# Fitting a nanobody to a Pacificimonas DUF3572 protein

An arginine on one of the target's helices meets two loops of the starting nanobody at once, CDR1 and CDR2. That target is a DUF3572 domain-containing protein from Pacificimonas, possibly a single domain of it. All structures and binding effects here are inferred by computation, not observed.

Target sequence: MLQSGSQDAQIVALRALTYILTEEKRAARFLSLTGYGVDDLRQAADSPQVQQAVFAFLAGYEPDLLGCAEELDMTPEELAAYAQPDRAEI

Starting nanobody: QVQLQESGGGLVQAGGSLRLSCAASGSISSLLLYGWYRQAPGKQRELVAVIIEEHGGYADSVKGRFTISRDNAKNTVYLQMDSLRPEDTAVYYCNAISVGSGGGNYWGQGTQVTVSS

In silico complex, binder last:
Amino acid sequence: MLQSGSQDAQIVALRALTYILTEEKRAARFLSLTGYGVDDLRQAADSPQVQQAVFAFLAGYEPDLLGCAEELDMTPEELAAYAQPDRAEI
Amino acid sequence: QVQLQESGGGLVQAGGSLRLSCAASGSISSLLLYGWYRQAPGKQRELVAVIIEEHGGYADSVKGRFTISRDNAKNTVYLQMDSLRPEDTAVYYCNAISVGSGGGNYWGQGTQVTVSS
Repeated sequence: MLQSGSQDAQIVALRALTYILTEEKRAARFLSLTGYGVDDLRQAADSPQVQQAVFAFLAGYEPDLLGCAEELDMTPEELAAYAQPDRAEI
Repeated sequence: QVQLQESGGGLVQAGGSLRLSCAASGSISSLLLYGWYRQAPGKQRELVAVIIEEHGGYADSVKGRFTISRDNAKNTVYLQMDSLRPEDTAVYYCNAISVGSGGGNYWGQGTQVTVSS
């Protein structure tokens, strides 16, 4: 059964992280807000914590969300949904 | 300073395969991620694939057909392109990113891929 969630979110998060890091001011904001260093991202880029940080960063500033959605060929609504991952426990 | 050199482009028939290479040189130890972008005439450059360490991500249009990989010993990133279609025709660009003080966003000069029907 295909689950639109953890694996899709990991792939989308990597693409979104690429978007965040391709522009210097955007990258600096992300690193400052998260406190991540380069080695943290190398070791944990696929972690749930980094994935959530990426999506929260985009959801927190509409111009970044819109720009990322365009780059990823997604609607802003589709991309924003990843900031609220499936909450199966509730 | 990082220099990126693409190679492996060319003309191929639909259904065929190509392997693009991107050799990185210079201050490459600071690089965090690599990406492949493509740009067809009259269109904006689009992200096709990205890799950080062993984790790759792909645009929906190429999932299952393209594979990004790294060879750290050769400082080279590859894009294996299988089941090629005419709509894959574009100039393909290698991208590499370093972050932190003195970080940069580096691009190659591009390699043409043409898929004939």

Residues are numbered sequentially along each chain, not by an antibody scheme. Every substitution is in the binder, and each candidate is compared with the parent sequence, the best design so far.

## 1. V50D

Binder Val50, in CDR2, rests against target Leu14, Arg15 and Thr18. Does V50D leave predicted binding unchanged?

Result: No, it goes down, and the parent stays. No reliable pose emerges, so new contacts are unknown. Burying a charge beside a leucine is probably costly.

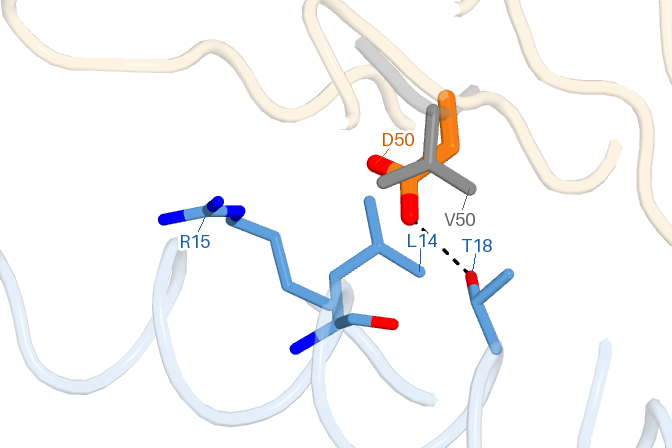
V50D with target Leu14, Arg15 and Thr18; close-ups show the old side chain in gray, the new in orange and target residues in blue. Each close-up shows one of several predicted models, with close polar atoms joined by dashes; the discussion ignores those that don't recur across predictions.

## 2. S29R and L33A

In CDR1, Ser29 hydrogen-bonds through its backbone to target Arg42, and Leu33 lies against target Thr18. With S29R and L33A, is predicted binding stronger or weaker?

Result: Weaker, so neither is kept. The complex cannot be modelled with confidence. Charge repulsion or lost packing could be responsible, but the effects cannot be separated.

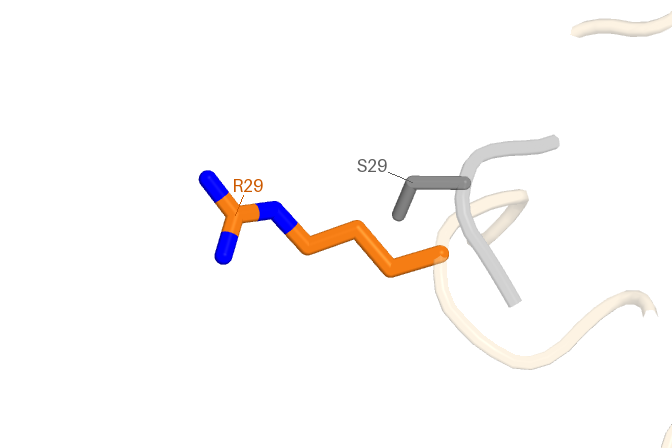
The S29R substitution, with no target residue near enough to draw.

## 3. G57A

Gly57, in CDR2, only grazes target Ile11 and Leu14. Does G57A strengthen the binder's predicted hold?

Result: Yes, and G57A joins the parent sequence. Alanine packs against both residues, and binder Leu32 gains contact with target Val38. The added methyl group likely fills a small hydrophobic gap.

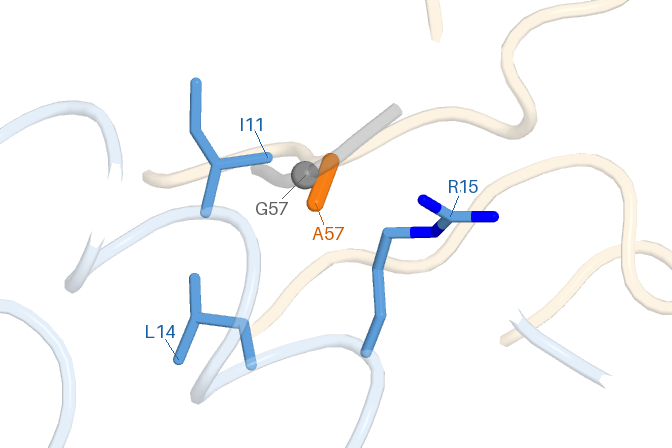
G57A with target Ile11, Leu14 and Arg15.

## 4. G103V

Gly103, in CDR3, makes no lasting contact with the target. If G103V is introduced, is binding predicted to drop?

Result: No, it is predicted to rise, and G103V is carried forward. Valine reaches target Ala27, although binder Val99 loses target Leu21. The gain probably comes from covering more nonpolar surface.

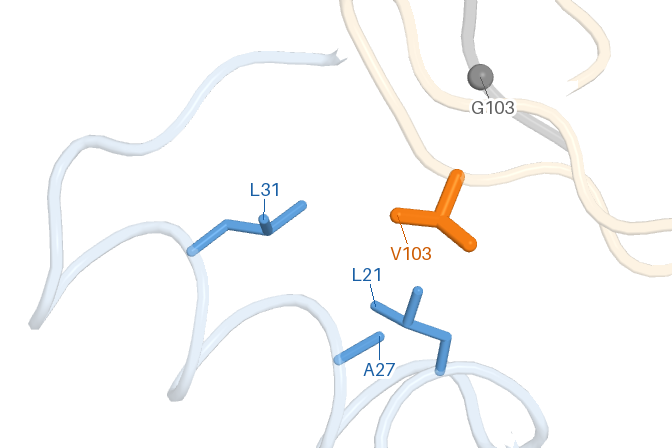
G103V with target Leu21, Ala27 and Leu31.

## 5. L31F

The binder's Leu31, in CDR1, makes a backbone hydrogen bond to target Arg42. How would you summarise the effect of L31F?

Result: Reduced predicted binding, so leucine stays. The bond survives, and binder Leu47 gains a backbone hydrogen bond to target Glu71. These contacts do not explain the decline.

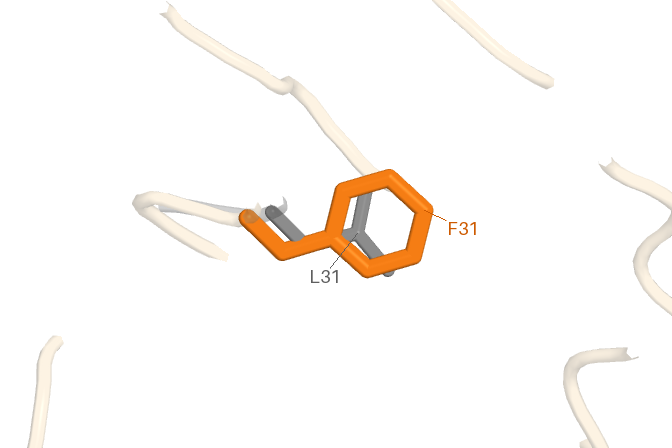
The L31F substitution, with no target residue near enough to draw.

## 6. V50L

In the current parent, Val50 of CDR2 contacts target Leu14 and Thr18. Does V50L leave predicted binding unchanged?

Result: No, it falls, and valine is retained. Leucine adds target Arg15 and binder Ile52 gains target Leu14, but binder Leu47 loses target Thr18. Together with V50D, this suggests a snug space suited to a compact nonpolar residue.

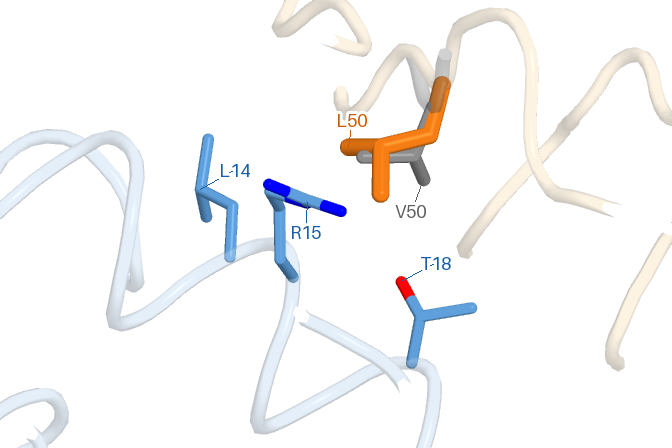
V50L with target Leu14, Arg15 and Thr18.

## 7. E53Y

Glu53, in CDR2, lies along target Arg42 and forms a salt bridge with it. Which word fits the predicted binding of E53Y, stronger or weaker?

Result: Weaker, and the parent stands. Tyrosine only brushes the arginine, while binder Ile52 picks up target Leu14. The lost charge pairing is the likely cost.

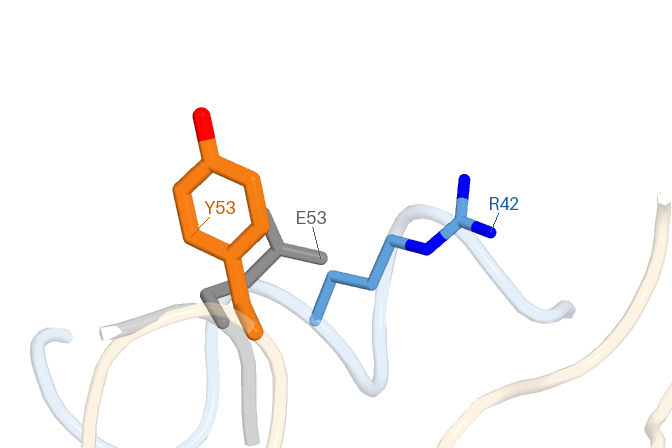
E53Y with target Arg42.

## 8. E53P

The same Glu53, paired with target Arg42, now becomes proline. Is E53P predicted to strengthen the binder's hold?

Result: No, predicted binding gets much weaker, so glutamate stays. Proline packs on the arginine and binder Ile52 again gains target Leu14, but the salt bridge is gone. Proline's rigid backbone may also distort the loop.

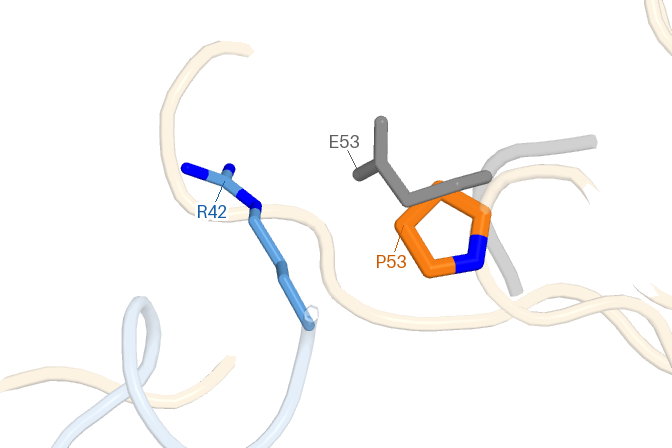
E53P with target Arg42.

## 9. L32G

Leu32, in CDR1, nestles among target Val38, Leu41 and Arg42. With L32G, is binding predicted to drop?

Result: Yes, sharply, and L32G is discarded. Glycine holds none of these contacts, and a backbone hydrogen bond to target Arg42 shifts from binder Leu31 to Ser30. The leucine appears to be a hydrophobic anchor.

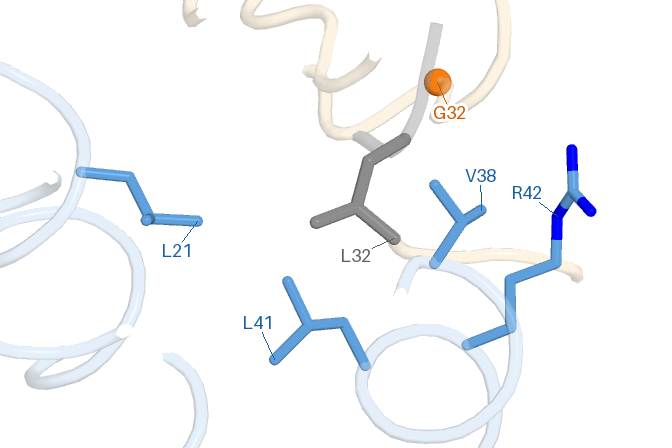
L32G with target Leu21, Val38, Leu41 and Arg42.

## 10. G56T and G104T

Neither Gly56 in CDR2 nor Gly104 in CDR3 touches the target consistently. What is the combined consequence of G56T and G104T?

Result: Enhanced predicted binding, and both enter the parent sequence. The threonines merely skim target Leu14 and Glu24, respectively. Binder Val103 gains target Leu21, binder Leu47 bonds through its backbone to target Glu71, and binder Asn105 moves its hydrogen bond from the backbone of target Thr22 to that of Leu21. Binder Leu33 and Ile52 lose packing on target Thr18 and Arg42, respectively. Stiffer loops may explain the gain, but neither substitution can be credited alone.

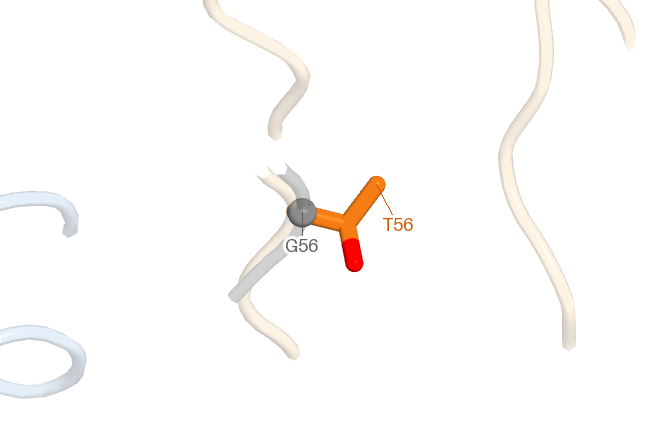
The G56T substitution, with no target residue near enough to draw.

## 11. V103D

Val103, in CDR3, now sits against target Leu21, Ala27 and Leu31. Does V103D leave predicted binding unchanged?

Result: No, it drops steeply, and valine remains. Aspartate makes no stable contact, though CDR2 gains some packing on target Leu14 and Arg42. This nonpolar patch probably cannot compensate for stripping water from a carboxylate.

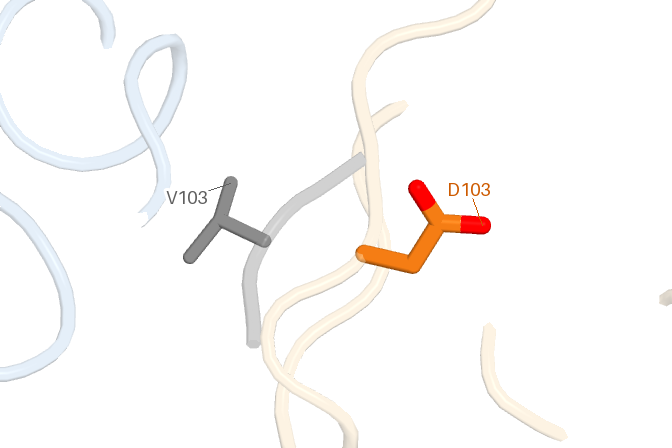
V103D, with the old binder laid onto the new pose and no target residue near enough to draw.

## 12. A57W and T104N

Ala57 in CDR2 now packs on target Ile11 and Arg15, while Thr104 in CDR3 grazes target Glu24. With A57W and T104N, is predicted binding stronger or weaker?

Result: Far weaker, so both are dropped. Tryptophan contacts target Leu14 and Arg15, and asparagine has no steady partner. Among other rearrangements, binder Leu47 loses target Thr18 and Glu71, and binder Val103 loses target Leu21. The bulky ring may displace the binder, but its effect is not isolated.

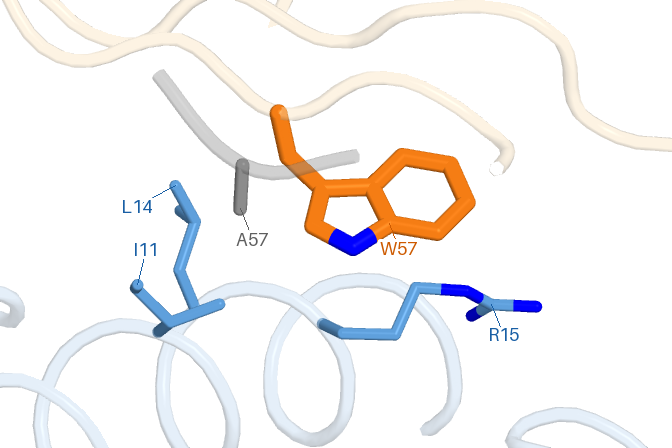
A57W with target Ile11, Leu14 and Arg15.

## 13. N95Q

Asn95, at the base of CDR3, has no regular partner on the target. Does N95Q strengthen the predicted hold?

Result: No, it stays roughly level, and the parent is kept. The longer glutamine hydrogen-bonds to target Thr22, and binder Leu33 regains target Thr18. Losses may offset this: binder Leu47 releases target Glu71, and binder Ala57 releases target Ile11.

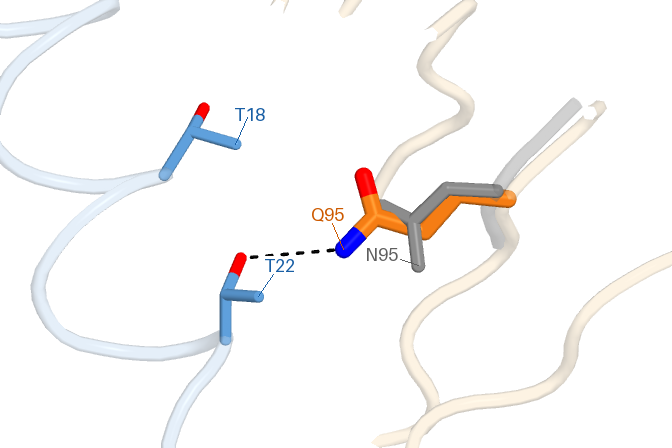
N95Q with target Thr18 and Thr22.

## 14. Y58W

Tyr58, in CDR2, makes only glancing contact with target Arg15. If Y58W is introduced, is binding predicted to drop?

Result: No, it is predicted to stay about level, and tyrosine is kept. Tryptophan reaches target Ile11 and binder Ala57 gains target Leu14, while binder Leu47 loses its bond to target Glu71. Either aromatic ring seems to fit.

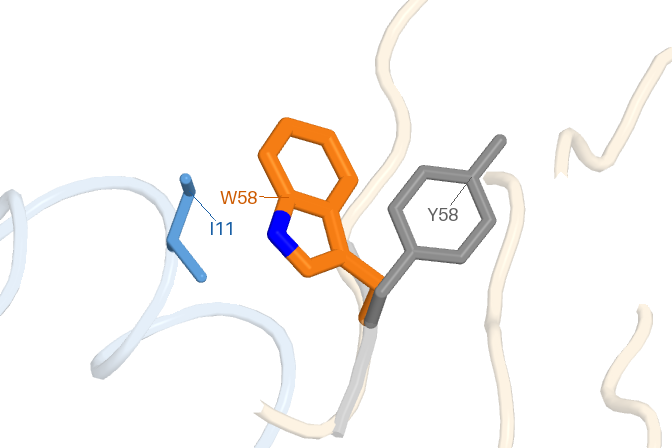
Y58W with target Ile11.

## 15. V103L

Val103 of CDR3 covers target Leu21, Ala27 and Leu31. How would you summarise the effect of V103L?

Result: Reduced predicted binding, leaving the parent in place. Leucine touches the same residues and binder Ile52 gains target Arg42, but binder Val99 loses target Leu41. Given the glycine and aspartate results, the patch seems to want a nonpolar group of about valine's size.

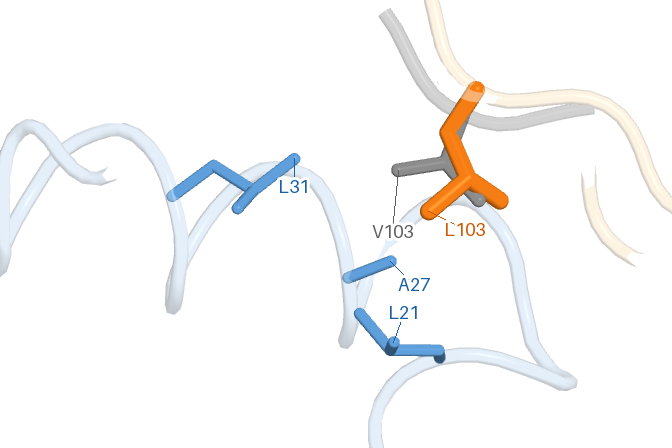
V103L with target Leu21, Ala27 and Leu31.

## 16. L33R

Leu33, in CDR1, now lightly touches target Thr18 and Leu21. Does L33R leave predicted binding unchanged?

Result: No, it goes down greatly, and leucine stays. Arginine packs on target Thr18, but binder Leu47, Ala57 and Val103 lose target Glu71, Ile11 and Leu21, respectively. A long, charged side chain here probably unsettles the surrounding interface.

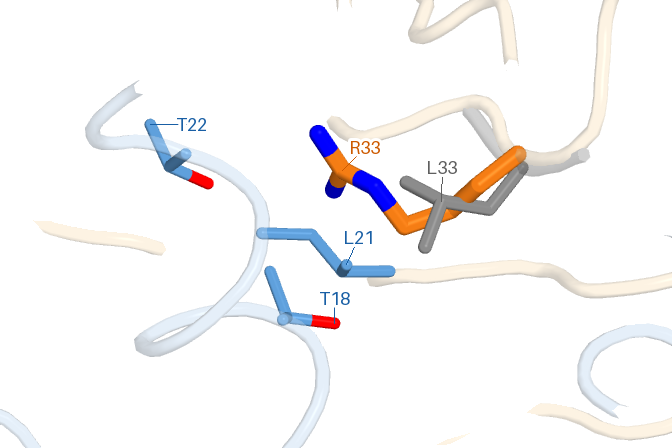
L33R with target Thr18, Leu21 and Thr22.

## 17. V99Y

Val99, in CDR3, leans on target Val38 and Leu41. Is the predicted binding of V99Y stronger or weaker?

Result: Neither; it is about equal, so valine remains. Tyrosine adds target Leu31 and Gly37 and hydrogen-bonds to the backbone of target Tyr36. However, binder Leu32 loses target Val38, and binder Val103 loses target Leu31. Alongside other shifts, the ring seems largely to take over its neighbours' contacts.

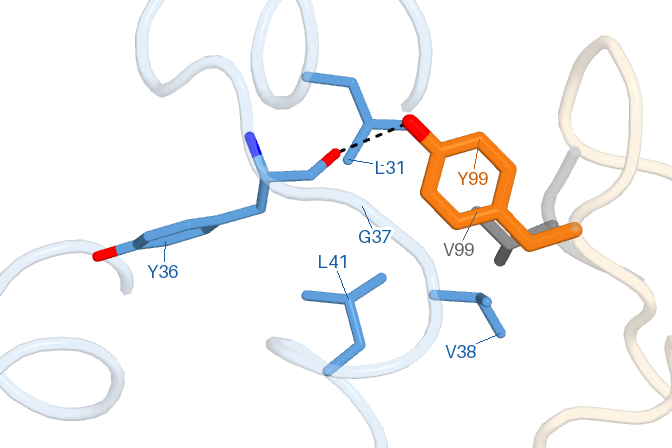
V99Y with target Leu31, Tyr36, Gly37, Val38 and Leu41.

## 18. S30N

Ser30, in CDR1, just brushes target Val38 and Arg42. Does S30N strengthen the predicted hold?

Result: No, it stays roughly where it was, and serine is kept. Asparagine makes the same faint contacts, while binder Leu33 regains target Thr18. Either small polar residue probably suits this peripheral position.

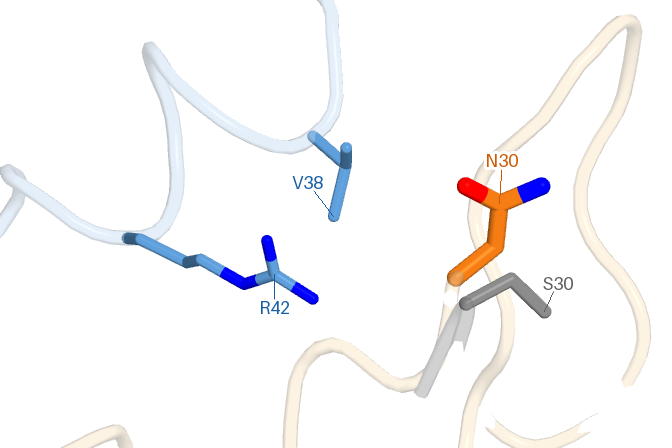
S30N with target Val38 and Arg42.

## What does this target want from a binder?

The best design is candidate 10, carrying G56T, G57A, G103V and G104T. It is predicted to bind far better than the starting nanobody, with a confidently modelled interface.

Final sequence: QVQLQESGGGLVQAGGSLRLSCAASGSISSLLLYGWYRQAPGKQRELVAVIIEEHTAYADSVKGRFTISRDNAKNTVYLQMDSLRPEDTAVYYCNAISVGSGVTNYWGQGTQVTVSS

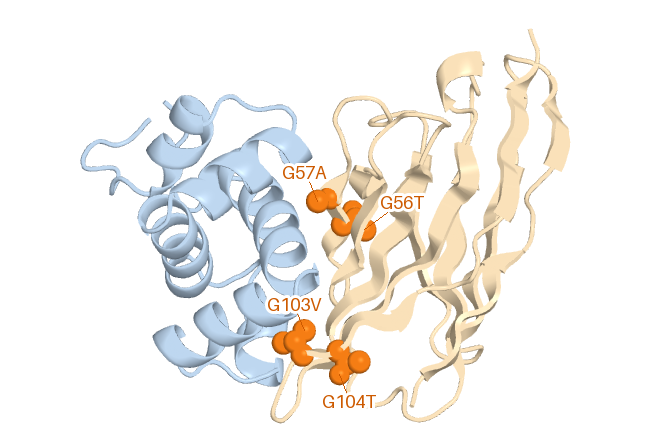
The final complex, with the target in pale blue, the binder in pale orange and side chains that differ from the start as orange spheres.

Around target Arg42, the predictions favor binder Glu53 for its salt bridge and binder Leu32 for packing that extends to target Val38 and Leu41. The backbones of binder Ser29 and Leu31 add hydrogen bonds to that arginine.

Elsewhere they favor compact nonpolar side chains: binder Val103 on target Leu21, Ala27 and Leu31, binder Ala57 beside target Ile11, and valine at binder position 50. Threonines at binder positions 56 and 104 are favored as a pair, while positions 30, 58, 95 and 99 tolerate the alternatives tried.

The predictions disfavor the charged replacements at binder positions 33, 50 and 103, the larger hydrophobic ones at 31, 50 and 103, and the loss of Leu32 or Glu53. An added contact may bring no predicted benefit when it costs a neighbouring residue its own.